# Tuning a minibinder against the Numb PID domain

The target is the PID domain of Numb-related protein 1 from Caenorhabditis elegans: RTGTCCFNVKYLGSVEVYESRGMQVCEGALKSLKASRRKPVKAVLYVSGDGLRVVDQGNSRGLLVDQTIEKVSFCAPDRQTDKGFAYICRDGASRRWMCHGFLATKETGERLSHAVGCAFSICLEKKKRRDEETAQVNVQSAQESTSSTPPKDI

The starting design is a helical minibinder of 69 residues: SRLEREAERYVDEMERILETEPDPDERLKRILRRMVREVGLERTRRALLERWERNPEVSSLFYLLIQIQ

Backbone model:
């Protein structure tokens, strides 16, 4: 599967925010998550055009986050450190904005931000291809229906 | 003159967007739709991606662009 990158991260969790975008919104969320008594989780963040997935590296290997790109309204590296990264998403079920925070352990937050930008671009390309393929299938089906109804020769 | 009529049409269109769309995100979506119509989705996508590394705020424009497709 092309376009998938993975990053060793410490997942800081998520916190509600009240705007869909902004560097200050992400910085505030990261500060709040770092001040929290919740322990960061060692995880792998998989980045692809299909979404962002956070998988716990612990015993459970549980899926902690399954995020579609289409619901990610903003993302940015942390300006305070070179390891921080955050994104804001729309939680459709609760109609809230949530910010998820990360600390990259080997890479910079800027490298992670770049990978997410590529994932957005891939997501858009895949959506364009699906729309073109759907239009071709609809045209093909209409043509096949017309040509698969032969005239009666009685 | 032709240039004056073209400028007047652009101003009228912008005025119509401001009058009919109070939501800033929906205004941006209309602007993005016009950009895609004028220069194409591929050039629009590339322009946003090229600016991404210097300006994380571009991620919000990508989000809106994906929404309108």

The site pairs a target helix, including Gly117, Phe120 and Leu124, with a strand running through Ser73 to Ala76. The binder's third and fourth helices cover this surface, while its Asp25 forms a salt bridge with Arg21 in a target loop.

Every structure and binding outcome here is a prediction from a modeled interface, with nothing measured. Each step mutates the best design so far, the incumbent, and is judged against it.

## Step 1: Y63Q

Y63Q, in helix 4, is predicted to strengthen binding and joins the incumbent. The tyrosine lies along target residues Glu70 to Ser73. Glutamine keeps the Val72 contact and hydrogen bonds to the Glu70 backbone, while binder Gln67 loses its own bond there. Binder Phe62 and Ile66 also gain packing on the target helix, which may contribute.

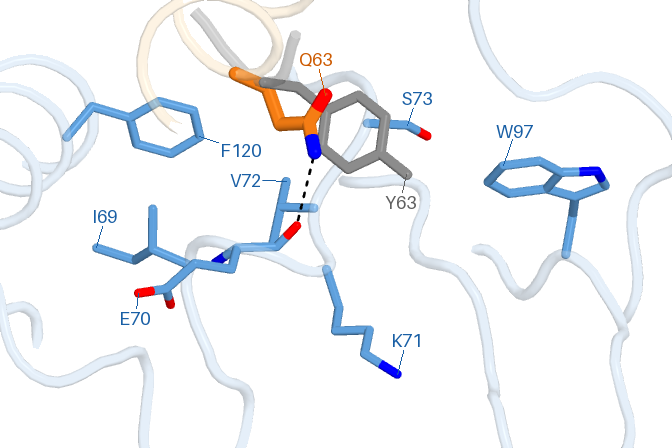
Y63Q beside target Glu70 to Ser73, with the old side chain gray, the new one orange and target residues blue. Each close-up shows one of several predicted models, with close polar atoms joined by dashes; the text counts only contacts that most of the models share.

## Step 2: Q63N

Q63N leaves predicted binding about the same, so glutamine stays. The shorter amide still reaches the backbone of target Glu70 and adds a hydrogen bond to that of Val72. Extra bonds need not help, since polar groups give up water to form them.

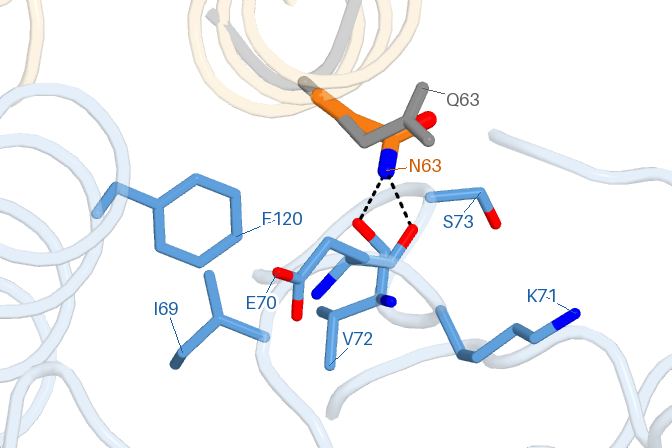
Q63N near target Glu70, Val72 and Ser73.

## Step 3: W52Q

In helix 3, W52Q is predicted to weaken binding sharply. Tryptophan spans target Cys75, Val116, Gly117 and Phe120 and hydrogen bonds to Ser113. The glutamine variant cannot be placed reliably, perhaps because this largely nonpolar patch needs a hydrophobic partner.

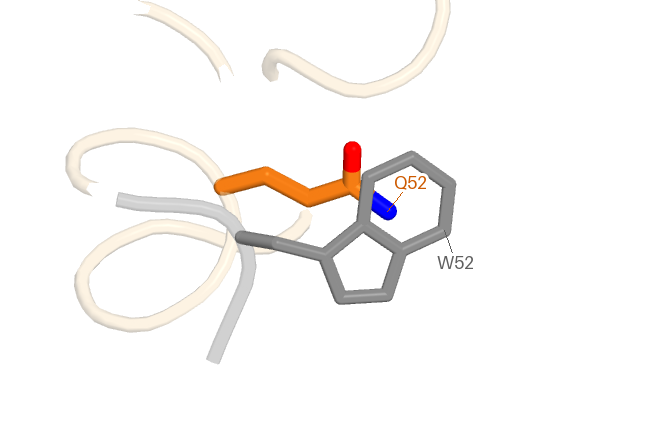
W52Q, with the old binder laid onto the new pose and no target residue close enough to draw.

## Step 4: L49T

L49T is predicted to weaken binding greatly. Binder Leu49, in helix 3, rests against target Gly117, where the lack of a side chain leaves room for a close approach. Threonine yields no dependable complex and may be too short and polar to fill that space.

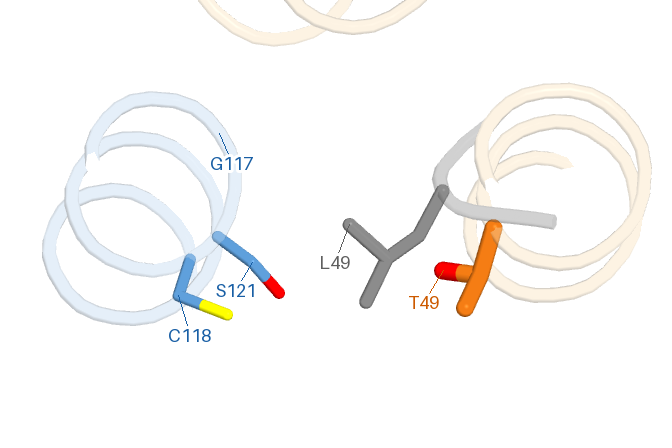
L49T with target Gly117, Cys118 and Ser121.

## Step 5: R45I/W52M/E53M/Q63Y

Together, R45I/W52M/E53M/Q63Y are predicted to strengthen binding, and all four carry forward. In helix 3, Ile45 keeps arginine's packing against target Ser121 and Leu124 but loses the Ser121 hydrogen bond and Glu125 salt bridge. Binder Met52 retains only Gly117 from tryptophan's broad footprint, and Met53 replaces a hydrogen bond to target His114 with packing.

In helix 4, the restored Tyr63 covers target Glu70 to Ser73 and now reaches Trp97. Trading charged groups for nonpolar surface may be what helps, but no single mutation can take the credit.

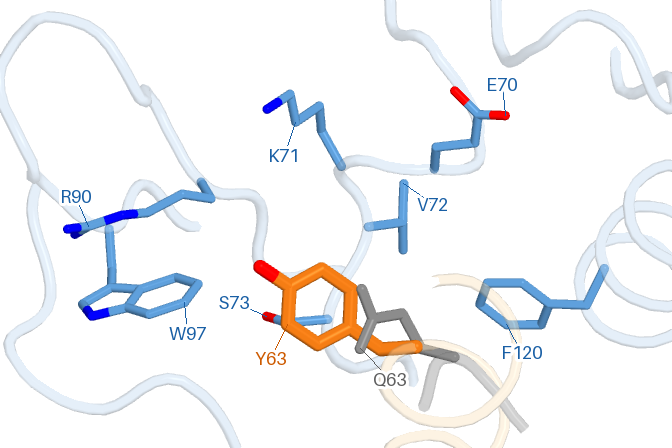
Q63Y among target Glu70 to Ser73, Arg90 and Trp97.

## Step 6: E57I

E57I, in helix 4, makes little difference to predicted binding and is not kept. Glutamate touches target Met23 and Phe74 and hydrogen bonds to the Met23 backbone. Isoleucine keeps Phe74 and exchanges Met23 for Arg21, apparently an even trade.

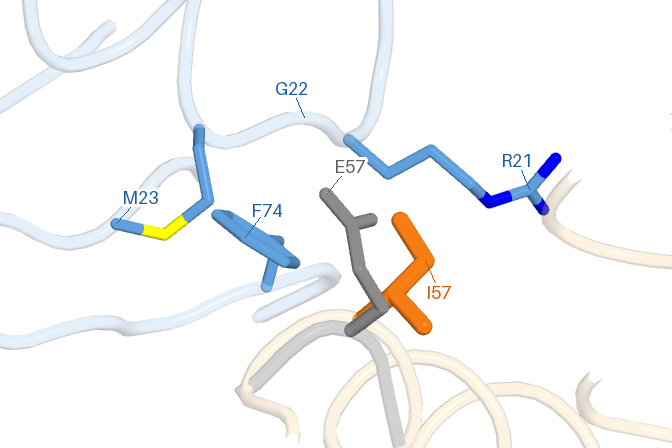
E57I near target Arg21, Met23 and Phe74.

## Step 7: L41M/I45Y/M53F/Q69K

The set L41M/I45Y/M53F/Q69K is predicted to weaken binding severely. The original residues, in helix 3 and at the binder's tail, meet target His114, Ser121, Leu124 and Lys128. The new rings might crowd that helix, but without a trustworthy model of the complex the cause stays open.

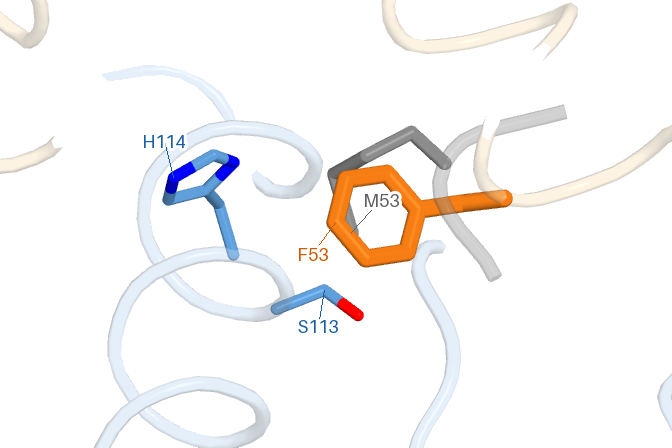
M53F beside target Ser113 and His114.

## Step 8: M14L/D25E/S60Y/I66T

Predicted binding weakens greatly with M14L/D25E/S60Y/I66T. In the incumbent, Met14 has no steady target contact, Asp25 and Ser60 engage target Arg21, and Ile66 meets target Glu70, Phe120 and Leu124. The variant's placement is uncertain. Added bulk at position 60 or lost hydrophobic surface at 66 could be responsible.

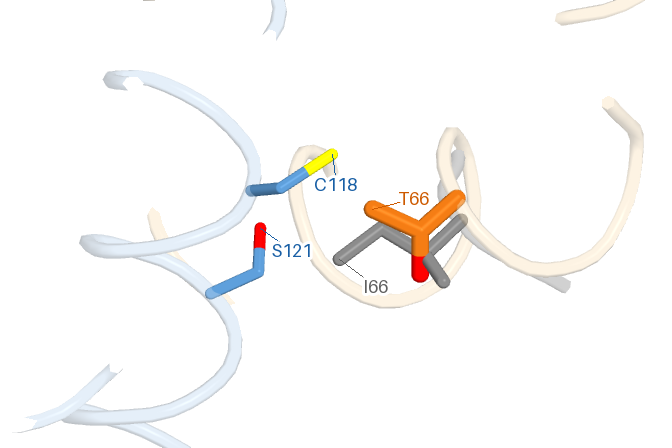
I66T near target Cys118 and Ser121, with the old binder laid onto the new pose.

## Step 9: E42R

E42R, in helix 3, is predicted to weaken binding sharply. Glu42 has no steady target contact in the incumbent, yet the arginine variant finds no reliable binding position. The contacts do not explain this result.

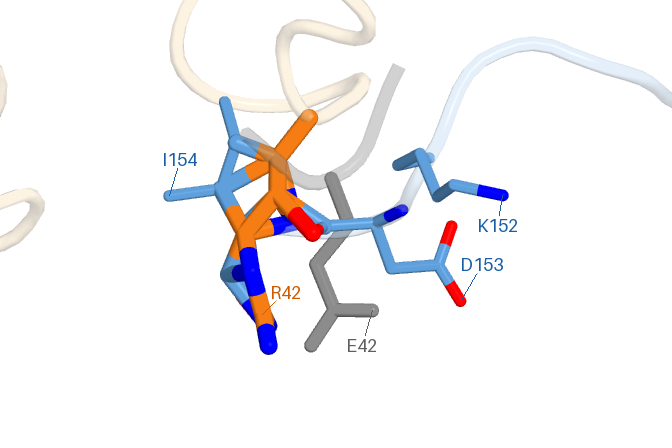
E42R near target Lys152, Asp153 and Ile154, with the old binder laid onto the new pose.

## Step 10: M53K

With M53K, predicted binding holds about level, and methionine stays. It rests against target His114, which lysine only grazes. New packing by binder Ile45, Ile66 and Gln69 may compensate, or the His114 contact may simply matter little.

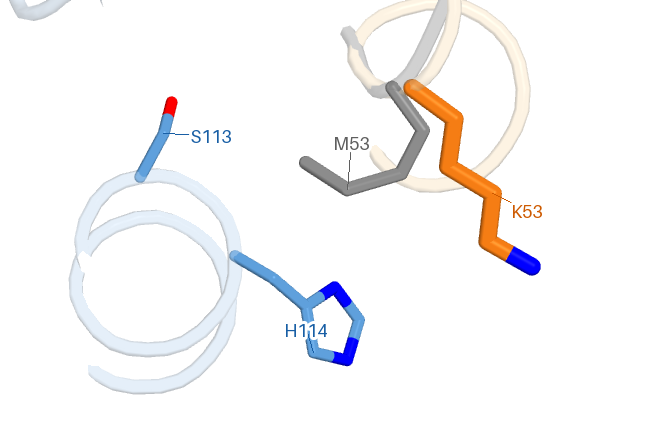
M53K beside target Ser113 and His114.

## Step 11: M52Y

M52Y is predicted to weaken binding. Tyrosine keeps methionine's contact with target Gly117, adds Cys75 and hydrogen bonds to Ser113. Elsewhere, however, binder Phe62 and Gln69 lose target Leu124. The rigid ring may gain local contacts at the expense of the wider fit.

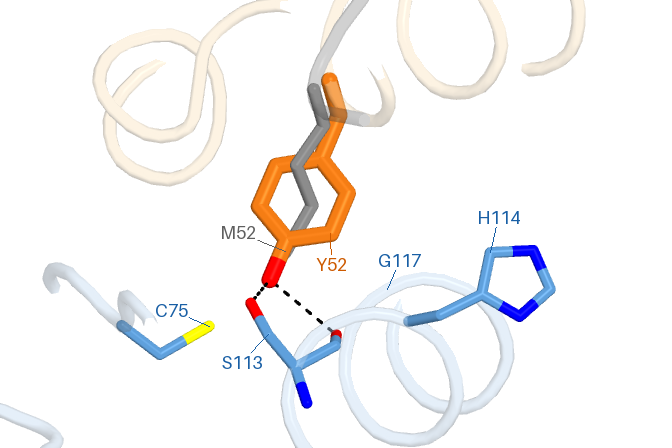
M52Y among target Cys75, Ser113 and Gly117.

## Step 12: E57L

E57L is predicted to strengthen binding greatly, giving a new incumbent. Leucine drops glutamate's contacts with target Met23 and lies against Arg21 and Phe74. Around it, binder Leu18 gains packing against Arg21, binder Ser60 hydrogen bonds to that arginine, and binder Pro56 meets target Phe74.

Isoleucine reaches the same target residues in step 6 without a gain, so hydrophobicity alone is not the explanation. Leucine branches farther from the backbone and generally suits helices better, which may let its neighbors settle into place.

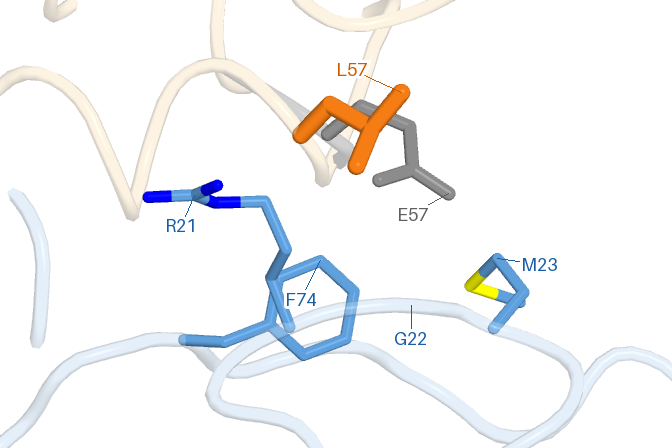
E57L near target Arg21, Met23 and Phe74.

## Step 13: I17V/E50R/M52W/L57E

The combination I17V/E50R/M52W/L57E is predicted to weaken binding. Binder positions 17 and 50 make no steady target contact before or after. Trp52 regains its broad footprint between target Cys75 and Phe120, while Glu57 leaves target Arg21 for Gly22 and Met23. Given step 12, losing leucine is a plausible cause, though this step does not isolate it.

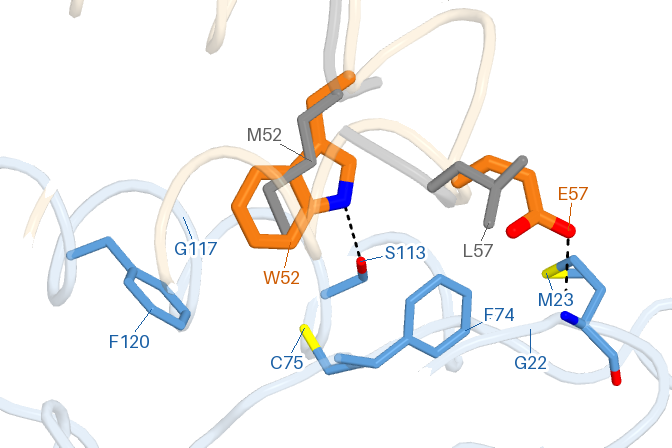
M52W/L57E with target Met23, Phe74, Cys75, Ser113 and Phe120.

## Step 14: F62Y

Adding a hydroxyl in helix 4 through F62Y is predicted to weaken binding. The ring still meets target Phe120 and Leu124 and gains a hydrogen bond to Ser121. But binder Leu57 loses target Arg21 and Phe74, suggesting that accommodating the hydroxyl disturbs packing farther along the helix.

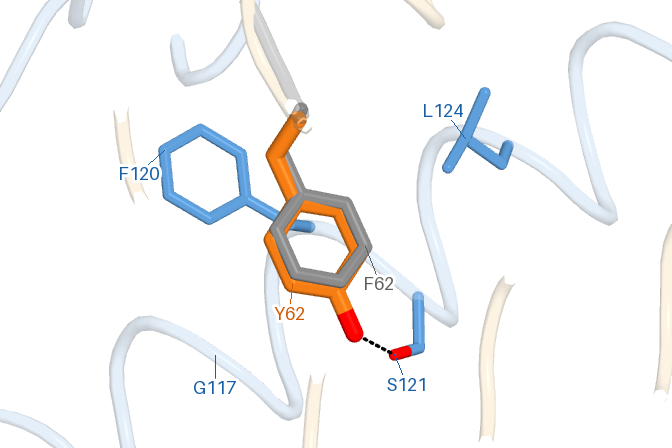
F62Y beside target Phe120, Ser121 and Leu124.

## Step 15: S60A

S60A, in helix 4, leaves predicted binding essentially unchanged, and serine stays. Alanine still touches target Arg21 but cannot make serine's hydrogen bonds to Arg21 and the Ser73 backbone. Small size seems to matter more here than those bonds.

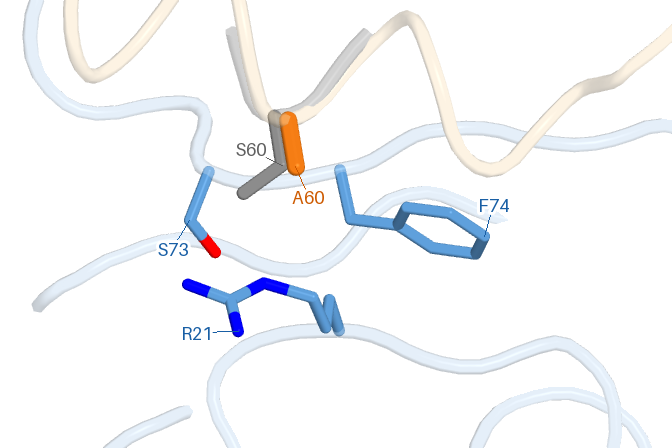
S60A near target Arg21, Ser73 and Phe74.

## Step 16: S60E

S60E is predicted to weaken binding severely. Rather than pairing with target Arg21 as serine does, glutamate meets Met23 and Phe74 and hydrogen bonds to the Met23 backbone. The binder shifts: its Leu18 loses target Arg21, and its Ile45 loses Ser121 and Leu124. The longer, charged side chain probably does not fit the original arrangement.

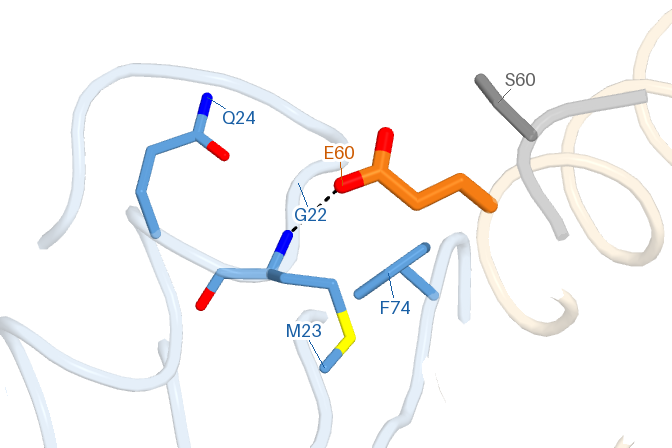
S60E near target Met23 and Phe74, with the old binder laid onto the new pose.

## Step 17: M53L/F62L/L65V/Q69D

Predicted binding weakens greatly under M53L/F62L/L65V/Q69D. Binder Leu53 and Val65 keep target His114 and Leu124, respectively. Binder Leu62 retains target Phe120 but exchanges Leu124 for Gly117, and Asp69 only brushes target Lys127 and Asp131, where glutamine lies against Leu124 and Lys127. Thinner coverage of Leu124 may be the shared cost.

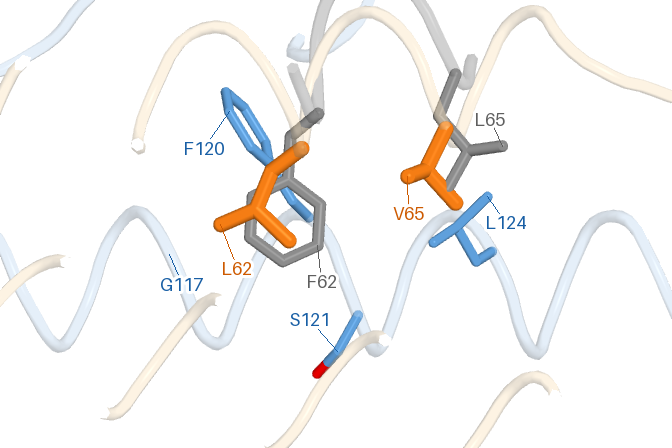
F62L/L65V with target Gly117, Phe120 and Leu124.

## Step 18: M52F

M52F is predicted to weaken binding. Phenylalanine keeps methionine's contacts with target Ser113 and Gly117 and adds Cys75, but binder Ile66 loses target Cys123. As with tyrosine, a ring may fit the whole interface less well than a flexible chain.

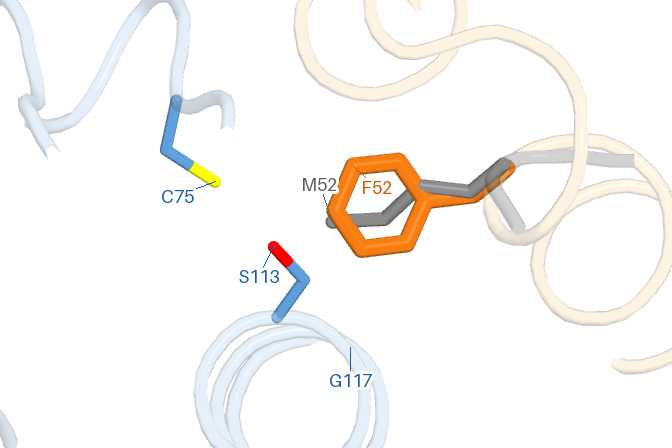
M52F among target Cys75, Ser113 and Gly117.

## The resulting design

The best design is the incumbent from step 12, predicted to bind far more strongly than the start. It carries R45I/W52M/E53M/E57L, with position 63 back at its original tyrosine.

Its sequence is: SRLEREAERYVDEMERILETEPDPDERLKRILRRMVREVGLERTIRALLERMMRNPLVSSLFYLLIQIQ

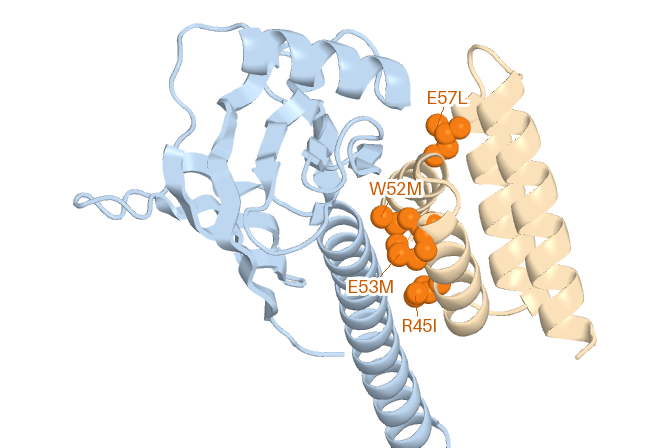
The final complex, with the target pale blue, the binder pale orange and side chains that differ from the start as orange spheres.

## What this target wants

The predictions favor nonpolar coverage of the target helix. Binder Leu49 and Met52 cover target Gly117, while binder Ile45, Phe62, Leu65 and Ile66 gather around target Phe120 to Leu124. Position 52 appears to suit a flexible hydrophobic chain, with methionine ahead of phenylalanine and tyrosine. Position 62 prefers phenylalanine to tyrosine.

At target Arg21 and Phe74, the clearest gain comes from leucine at binder position 57, which isoleucine does not match. Nearby position 60 does best when small, as serine or alanine. Position 53 tolerates methionine or lysine. Position 63, facing target Glu70 to Ser73, favors an amide in the starting design, though the best design carries tyrosine.

The models argue against threonine at binder position 49, glutamine at 52, glutamate at 60 and, for unclear reasons, arginine at 42. They also disfavor adding a local hydrogen bond or contact at the cost of packing elsewhere, especially around target Arg21 and Leu124.